# A nanobody against a YkgJ family cysteine cluster protein

The target is a YkgJ family cysteine cluster protein from Bacillota.

Target sequence: MDYKKIYKLAYDYMDNSIIDGDCGELCNYHCCRDFDSDGEKLGIYLMPYEYESMLRNSRFLEGVKVEKHSSKDYFISKKIKFLHYIFCGVESKCLREYRPIQCRTYPFEPHLEDDTLSLVVEKDQVHDCPLLSDTSKWREEFVRGIYMGWKELITIPKVYEFVVYESRRRVLERNISLILSDFSNDFIKRL

Starting nanobody, numbered sequentially along the chain: QVQLVESGGGSAQPGGSLRLSCAVSGSISSIHAAGWFRQAPGKQRELVARIDPIENTINYADSVKGRFTISRDNGWNTVYLQSNSLKPEDSAVYYCNVNSGRSARRPPKNYWGQGTQVTVSS

Computed backbone of the complex, before any changes:
Amino acid sequence: MDYKKIYKLAYDYMDNSIIDGDCGELCNYHCCRDFDSDGEKLGIYLMPYEYESMLRNSRFLEGVKVEKHSSKDYFISKKIKFLHYIFCGVESKCLREYRPIQCRTYPFEPHLEDDTLSLVVEKDQVHDCPLLSDTSKWREEFVRGIYMGWKELITIPKVYEFVVYESRRRVLERNISLILSDFSNDFIKRL
Amino acid sequence: QVQLVESGGGSAQPGGSLRLSCAVSGSISSIHAAGWFRQAPGKQRELVARIDPIENTINYADSVKGRFTISRDNGWNTVYLQSNSLKPEDSAVYYCNVNSGRSARRPPKNYWGQGTQVTVSS
């Protein structure tokens, strides 16, 4: 399986802006500089094979701390075994062509139930993103691009397992505020 | 802040039982997993038991299988370790660990208690 080809296609699908303009300017790039309630800096997970396929040996990693989180020490599916976790060093000028999947997909998360892919927004948010309070500005091409990107990514077995694990967690924790479905026919159905 | 307080430790005779409890309090978001670990002097901390309702799994270290049982109450206010048929090699400080999941983008936050001593006579 050619992971780099799959990730390049997903990155291309997920290259649209969620609004007209740069959403980071609405909140002073809060996602890139966020801290938890204990004052520890928050990073993001890379998807399986993403580090090796898209980011290793790139300029994106200048000033970026990278950790390896094992299923032995973290609540990550044993079928995946580990994920890379990164702390972005860029405050306001990200090398956008290297933005990881988790930055491209926000605020949407992929959700799998009965082998059916949808997009969801989680209830529990680390910060108050302005885009979540006014959904009328969301561009449809962004949302459809996110869906198409994830549809490609879940062809990778470990990515599929990641999404299933997180989907089960969301259901168990009742952590869904919005579901977007029916991408194949008409306007996207909101539930 | 989330606080974990272990209790139920102490001294036991070989073959005896202890029930360890971990009280979870504070500003609690969703908890999706918990575990018990132990550390004997001069040894690395080791997993004893882990419960993960997301994968619907419970895992035990080989050294405690059939003797120890992990459980929790509804709402994750208390996590238990029922420790039966105790042996001298079970002597250690036992630590509770709970994990609060946030999102797919970010690791669950780990919380640890201060530990409770279990001593089994040789």

Every structure here is computed, and every verdict on binding comes from a predicted interface rather than a measurement.

## CDR2 and the region around target Tyr165

We begin with Arg50Ser and Ile54Thr in the binder, and this variant underperforms the starting design in silico. Both sit in CDR2, where Arg50 rests against target Phe75, and Ile54 against the target's helical Tyr165, Arg168, Arg169 and Leu172. Shorter, polar side chains probably cover these surfaces poorly, but the variant has no reliable pose to inspect. The starting design remains our reference.

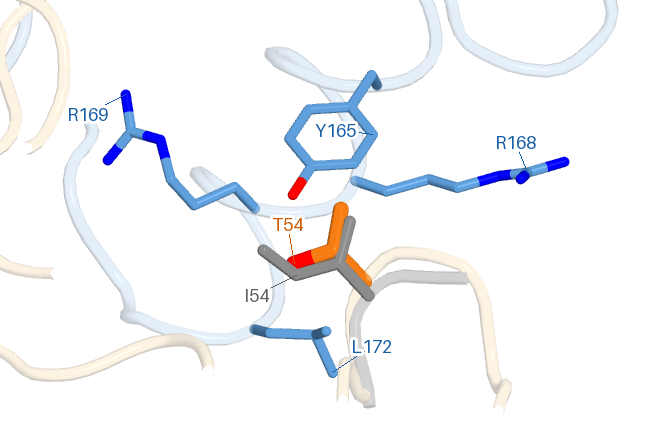
Binder Ile54Thr, with the old side chain in gray, the new in orange, and target Tyr165, Arg168, Arg169 and Leu172 in blue. Throughout, dashed lines are the polar contacts of just the one model drawn; the discussion ignores those that don't recur across predictions.

Next, Ile54Thr comes with Asn99Thr and Arg102His in CDR3. The modelled interface deteriorates. In the reference, binder Asn99 lies against target Phe75, while binder Arg102 only grazes the target. The new pose is uncertain, although the shared Thr54 suggests that this position prefers a hydrophobic side chain.

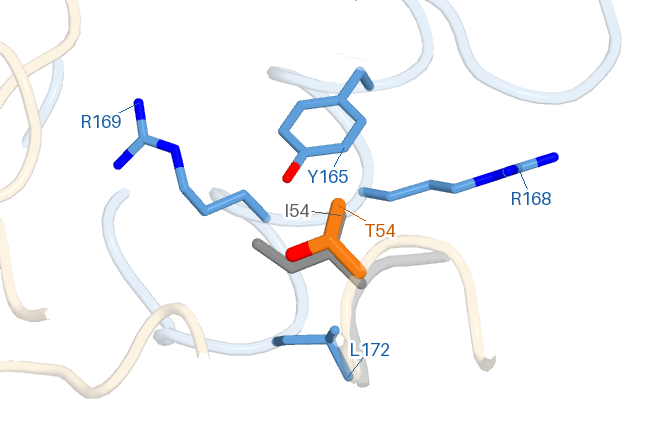
Binder Ile54Thr beside target Tyr165, Arg168, Arg169 and Leu172.

Now take Ser29Arg in CDR1, Asp52Gln in CDR2 and Ala104Arg in CDR3, which together are predicted to boost binding. Binder Ala104 lies against target Phe162. With arginine there, the pose shifts, and the residue hydrogen-bonds to target Gln102, rests on Tyr106 and forms a salt bridge with Glu109. At binder position 29, previously without a steady partner, arginine pairs with target Asp124.

Binder Gln52 gives up the aspartate's hydrogen bond to target Tyr165, but binder Glu55 picks one up. The new charge pairs plausibly explain the gain, though we cannot divide the credit. This variant becomes the reference.

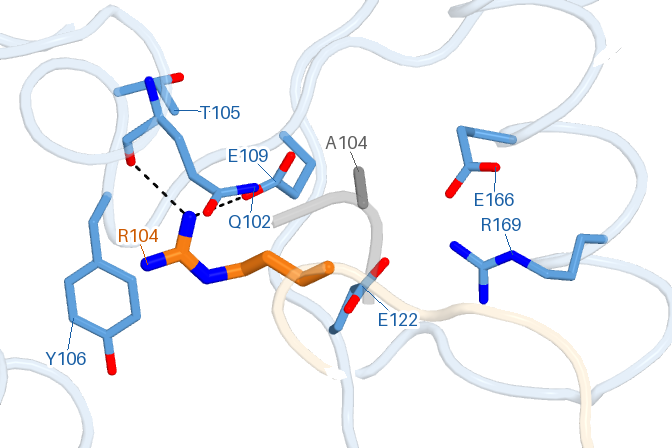
Binder Ala104Arg among target residues including Gln102, Tyr106 and Glu109.

## Along CDR3

The combination of Asn99Arg, Arg104Lys and Arg105Ser is expected to hurt. In the reference, binder Arg105 hydrogen-bonds to the backbone of target Cys31, Leu42 and Gly43 and pairs with Asp34. Serine cannot reach as far, and lysine at 104 keeps the charge without arginine's broad hydrogen-bonding group. With no dependable pose, these remain inferences.

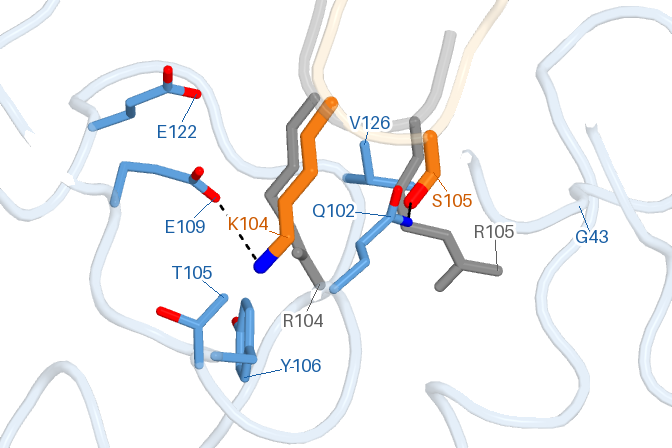
Binder Arg104Lys and Arg105Ser near target Gly43, Gln102, Tyr106 and Glu109.

With Asn99Tyr and Lys109Ser, the modelled interface deteriorates sharply. Binder Lys109 forms salt bridges with target Asp36 and Asp38, which serine cannot do, and tyrosine adds bulk beside target Phe75. Either could matter, since the model cannot place this variant with confidence.

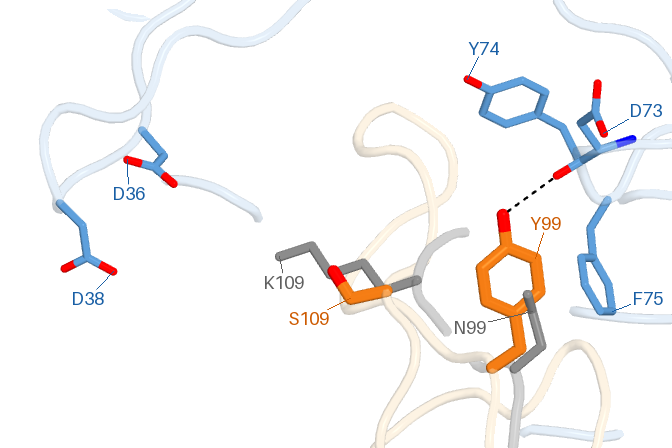
Binder Asn99Tyr and Lys109Ser with target Asp36, Asp38, Tyr74 and Phe75.

Glu55Leu paired with Arg105Phe underperforms in silico. Leucine cannot make the hydrogen bond from binder Glu55 to target Tyr165, and a phenyl ring has no donors for the target backbone around Arg105. The pose is too uncertain to separate these effects.

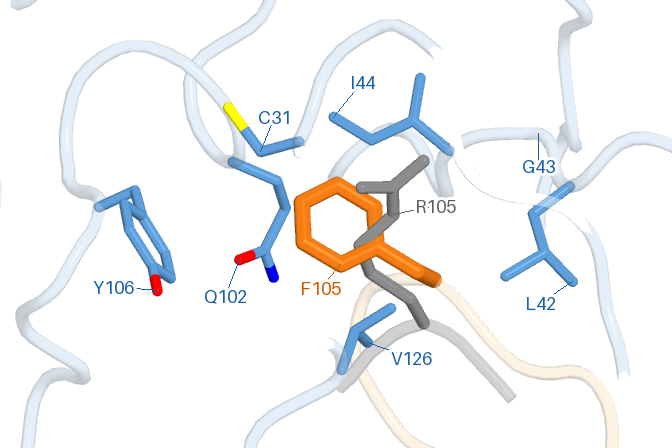
Binder Arg105Phe near target Cys31, Leu42 and Gly43.

Glu55Lys, Asn99Arg and Pro107Gly are predicted to diminish binding greatly. Binder Pro107 nestles against target His69, Tyr74 and Tyr85, and glycine would remove that surface while loosening the loop. The other replacements reverse one charge and add another. No trustworthy pose emerges, so we keep the reference.

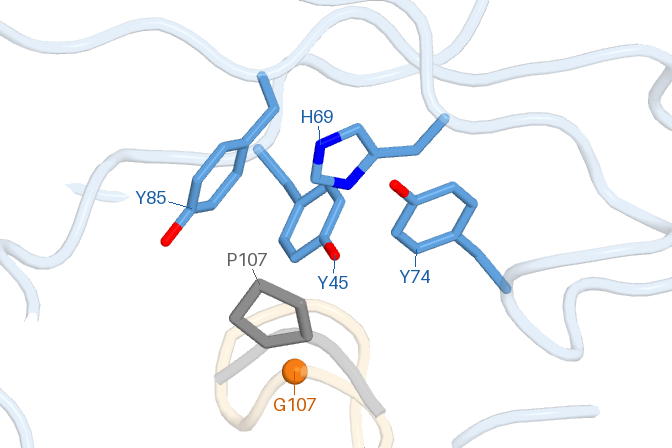
Binder Pro107Gly, laid onto the earlier design's pose, with target Tyr45, His69, Tyr74 and Tyr85.

What about Pro53Ala, Arg104Gly and Arg106Ser? They are expected to hurt. Binder Pro53 only brushes target Leu172, but Arg104 pairs with target Glu109, and Arg106 with target Asp36 and Asp124. The variant's placement is unclear, and the loss of positive charge facing these acids is a likely cause.

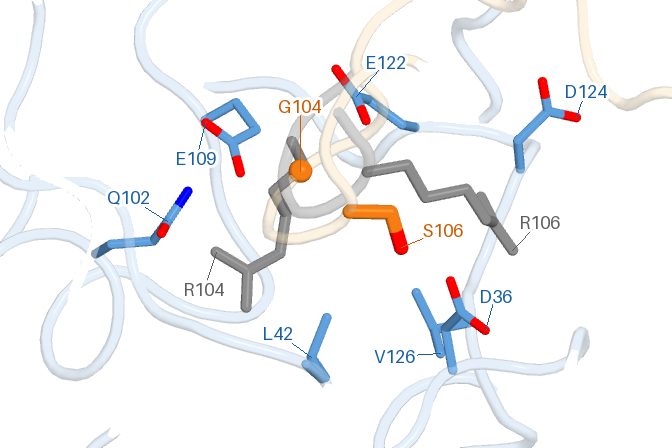
Binder Arg104Gly and Arg106Ser near target Asp36, Glu109 and Asp124.

A variant carrying Asn99Ala, Ser103Met and Arg104Gln underperforms by a wide margin in silico. Binder Ser103 has little contact to lose, whereas alanine trims the side chain beside target Phe75. Glutamine at 104 can hydrogen-bond but cannot form the salt bridge to target Glu109. Again the pose is unresolved.

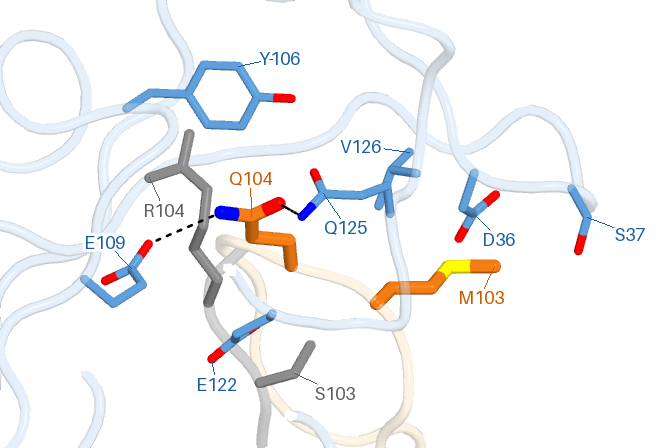
Binder Arg104Gln and Ser103Met near target Tyr106, Glu109 and Val126.

When we try Ser103Arg, Pro107Met and Lys109Arg, the modelled interface deteriorates. Position 109 keeps its charge, so suspicion may fall on the extra bulk at 103 or the loss of proline's rigid ring against the target's aromatic residues. No credible pose is available to check, and the reference stands.

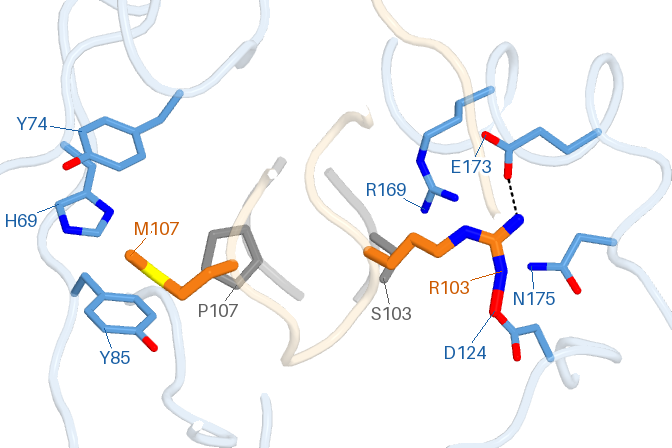
Binder Pro107Met and Ser103Arg with target His69, Tyr74, Tyr85 and Arg169.

## CDR1, CDR2 and the central CDR3 residues

We turn to Ser30Pro and His32Asp in CDR1, with Ile54Val in CDR2. The modelled interface improves greatly. Binder Asp32 keeps the histidine's hydrogen bond to target Tyr165 and adds a salt bridge to Arg169. Binder Pro30 trades serine's hydrogen bond to target Glu173 for a seat against both Arg169 and Glu173, and the backbone of binder Ile31 now bonds to Glu173.

Binder Val54 stays hydrophobic, leaving target Leu172 and touching Arg168. A better fit of CDR1 to the helix seems to outweigh small losses, such as the hydrogen bond from binder Glu55. All three replacements enter the new reference.

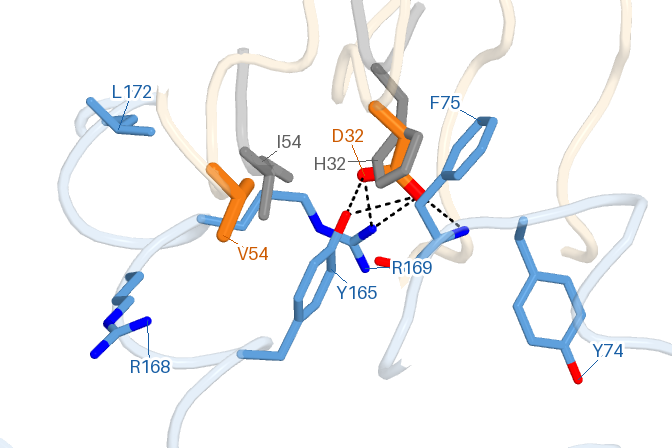
Binder His32Asp and Ile54Val beside target Phe75, Tyr165, Arg168 and Arg169.

Val54Ile, Glu55Leu and Arg104Ala are expected to hurt badly. Binder Ile54 swaps target Arg168 for Leu172, and binder Leu55 settles on target Tyr165. Alanine at 104 still bonds to target Gln102 through its backbone, but the salt bridge to Glu109 and the contact with Tyr106 disappear. CDR1 also loses links to target Glu173, so the damage seems to spread beyond the replaced residues.

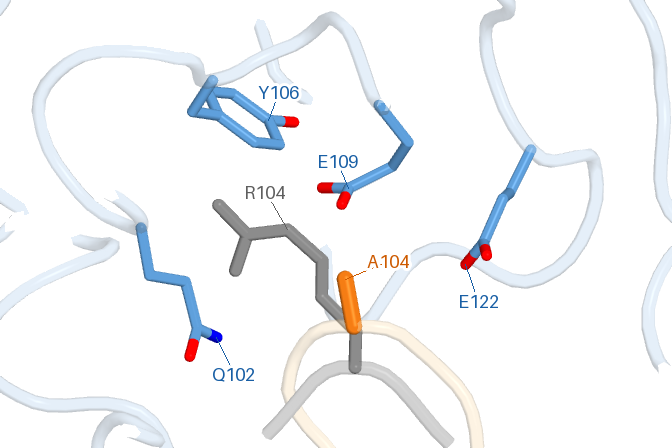
Binder Arg104Ala with target Gln102, Tyr106, Glu109 and Glu122.

Pro53Phe, Val54Ile and Arg105Trp are predicted to diminish binding steeply. Binder Phe53 finds no steady partner, and Ile54 lacks valine's contact with target Arg168. The tryptophan lies against target Ile44, Tyr106, Val126 and His127, but gives up arginine's hydrogen bonds to target Cys31, Leu42 and Gly43. Added hydrophobic contact apparently does not make up for these losses.

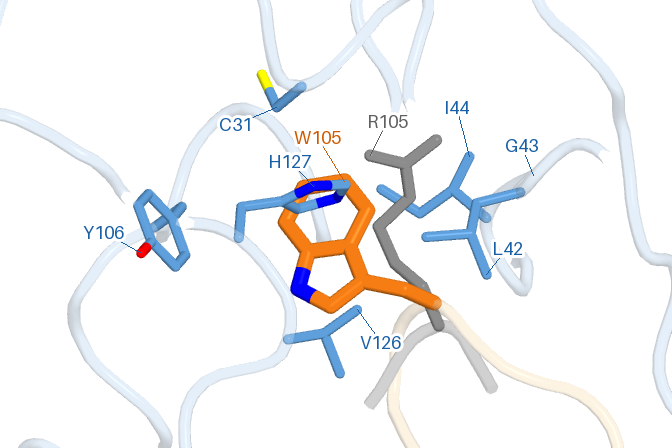
Binder Arg105Trp among target Cys31, Leu42, Gly43, Ile44 and Val126.

Glu55Leu appears again, now with Ser100Arg in CDR3, and this variant outperforms the reference in silico. Binder Glu55 hardly reaches the target in the reference, whereas leucine sits against the ring of target Tyr165. Neither serine nor arginine at 100 has a steady contact, so the contacts do not explain its role.

Nearby, binder Arg104 gains contact with target Ile44 and Gln102, and a backbone hydrogen bond with Tyr45. We carry both replacements forward. The earlier Leu55 variants also replace Arg104 or Arg105, which may explain their different outcomes.

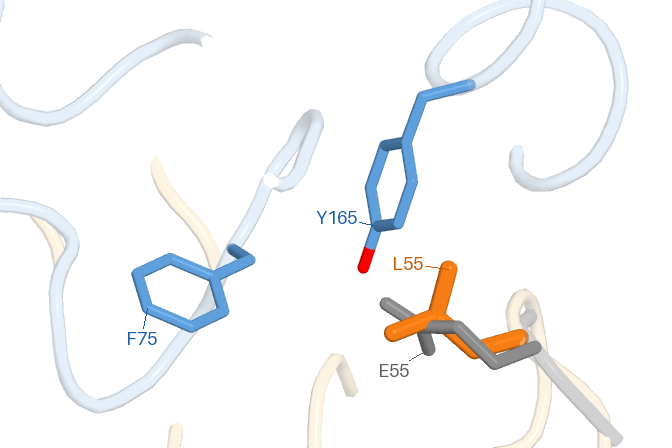
Binder Glu55Leu beside target Phe75 and Tyr165.

## Charged positions in CDR1 and CDR3

With Asp32Ile, Arg104Phe and Arg106Val, the modelled interface deteriorates severely. Each new binder side chain finds a surface: Ile32 on target Tyr74 and Phe75, Phe104 on target Gln102, Tyr106 and Glu109, and Val106 on target Leu42. But the salt bridges to target Arg169, Glu109 and Asp36 are gone, which suggests that charge pairing matters more here than hydrophobic cover.

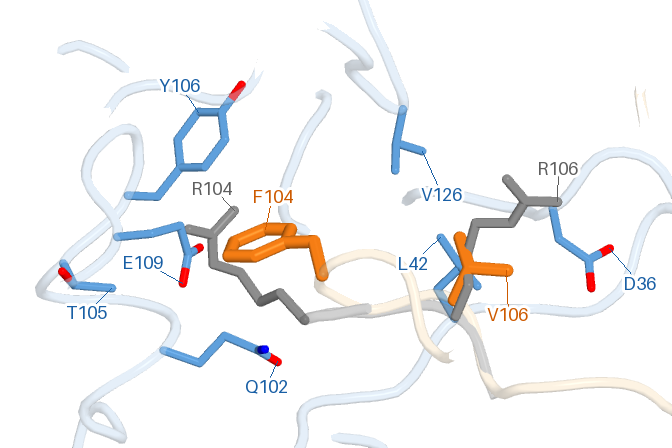
Binder Arg104Phe and Arg106Val with target Asp36, Leu42, Tyr106 and Glu109.

Pro30Ser, Asp32Asn and Arg105Tyr together underperform heavily in silico. Binder Ser30 hydrogen-bonds to target Arg169 and Glu173, where proline makes nonpolar contact. Binder Asn32 retains the bond to target Tyr165 but loses the salt bridge to Arg169. Tyrosine at 105 touches target Leu42, Gln102 and Val126 without reproducing arginine's side-chain bonds to the backbone. Polarity alone seems insufficient at 32 and 105.

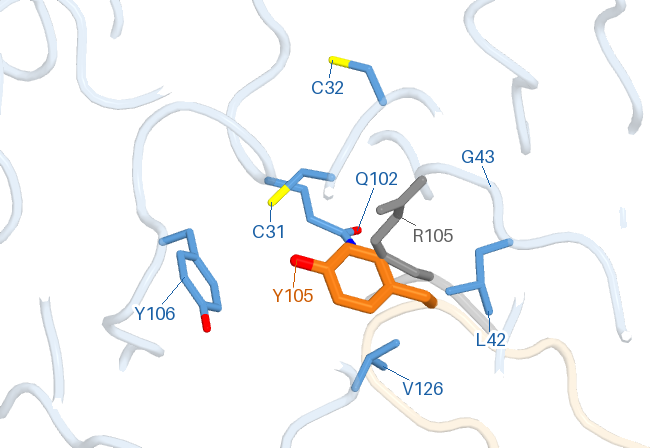
Binder Arg105Tyr near target Cys31, Leu42, Gly43 and Val126.

Leu55Phe, Arg102Tyr and Pro107Ile are expected to hurt. Binder Phe55 adds target Phe75 to its Tyr165 contact. Tyrosine at 102 touches more of the target and removes a positive charge near target Arg169, but it forfeits a salt bridge to Glu166. Binder Ile107 keeps target Tyr85 and exchanges His69 for Tyr45. The lost charge pair or a more flexible loop may be responsible, and the reference is unchanged.

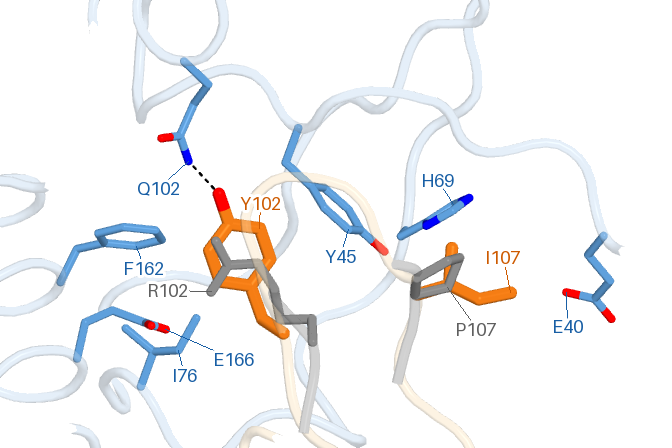
Binder Arg102Tyr and Pro107Ile with target Tyr45, His69, Phe162 and Glu166.

## What this target wants

The best design carries Ser29Arg, Ser30Pro, His32Asp, Asp52Gln, Ile54Val, Glu55Leu, Ser100Arg and Ala104Arg. Its interface is modelled with confidence, and it far outperforms the start in silico.

Final sequence: QVQLVESGGGSAQPGGSLRLSCAVSGSIRPIDAAGWFRQAPGKQRELVARIQPVLNTINYADSVKGRFTISRDNGWNTVYLQSNSLKPEDSAVYYCNVNRGRSRRRPPKNYWGQGTQVTVSS

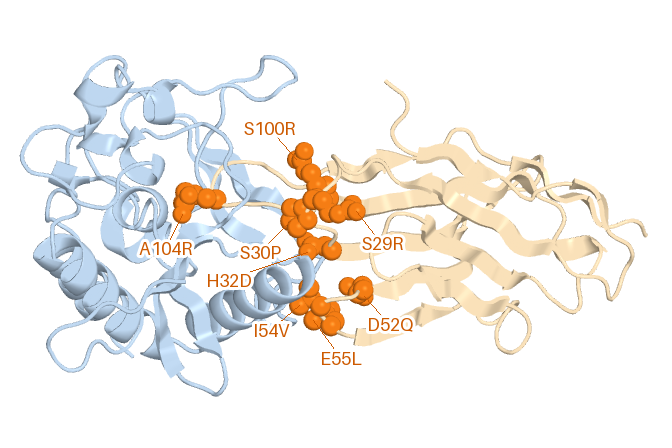
The whole final complex, with the target in pale blue, the binder in pale orange, and side chains that differ from the start as orange spheres.

Along the target's helix, the predictions favor a mix of charge and compact nonpolar shapes. Binder Asp32 pairs with target Arg169, and binder Arg29 with target Glu173, while Pro30 rests against both partners. Binder Val54 and Leu55 cover target Tyr165.

In CDR3, they favor long, positive side chains. Binder Arg102 meets target Glu166, Arg104 meets Glu109, Arg106 meets Asp36, and Lys109 meets Asp38. Binder Arg105 donates hydrogen bonds to the target backbone at Cys31, Leu42 and Gly43, and binder Pro107 fits against target His69 and Tyr85.

The predictions argue against neutralizing binder Asp32, exchanging these CDR3 arginines for small or aromatic residues, putting threonine at 54, or replacing Asn99 or Pro107. Because the replacements always come in groups, these are patterns rather than isolated effects. Overall, the models favor keeping the matched charges and backbone hydrogen bonds, and adding hydrophobic contact only where it leaves them intact.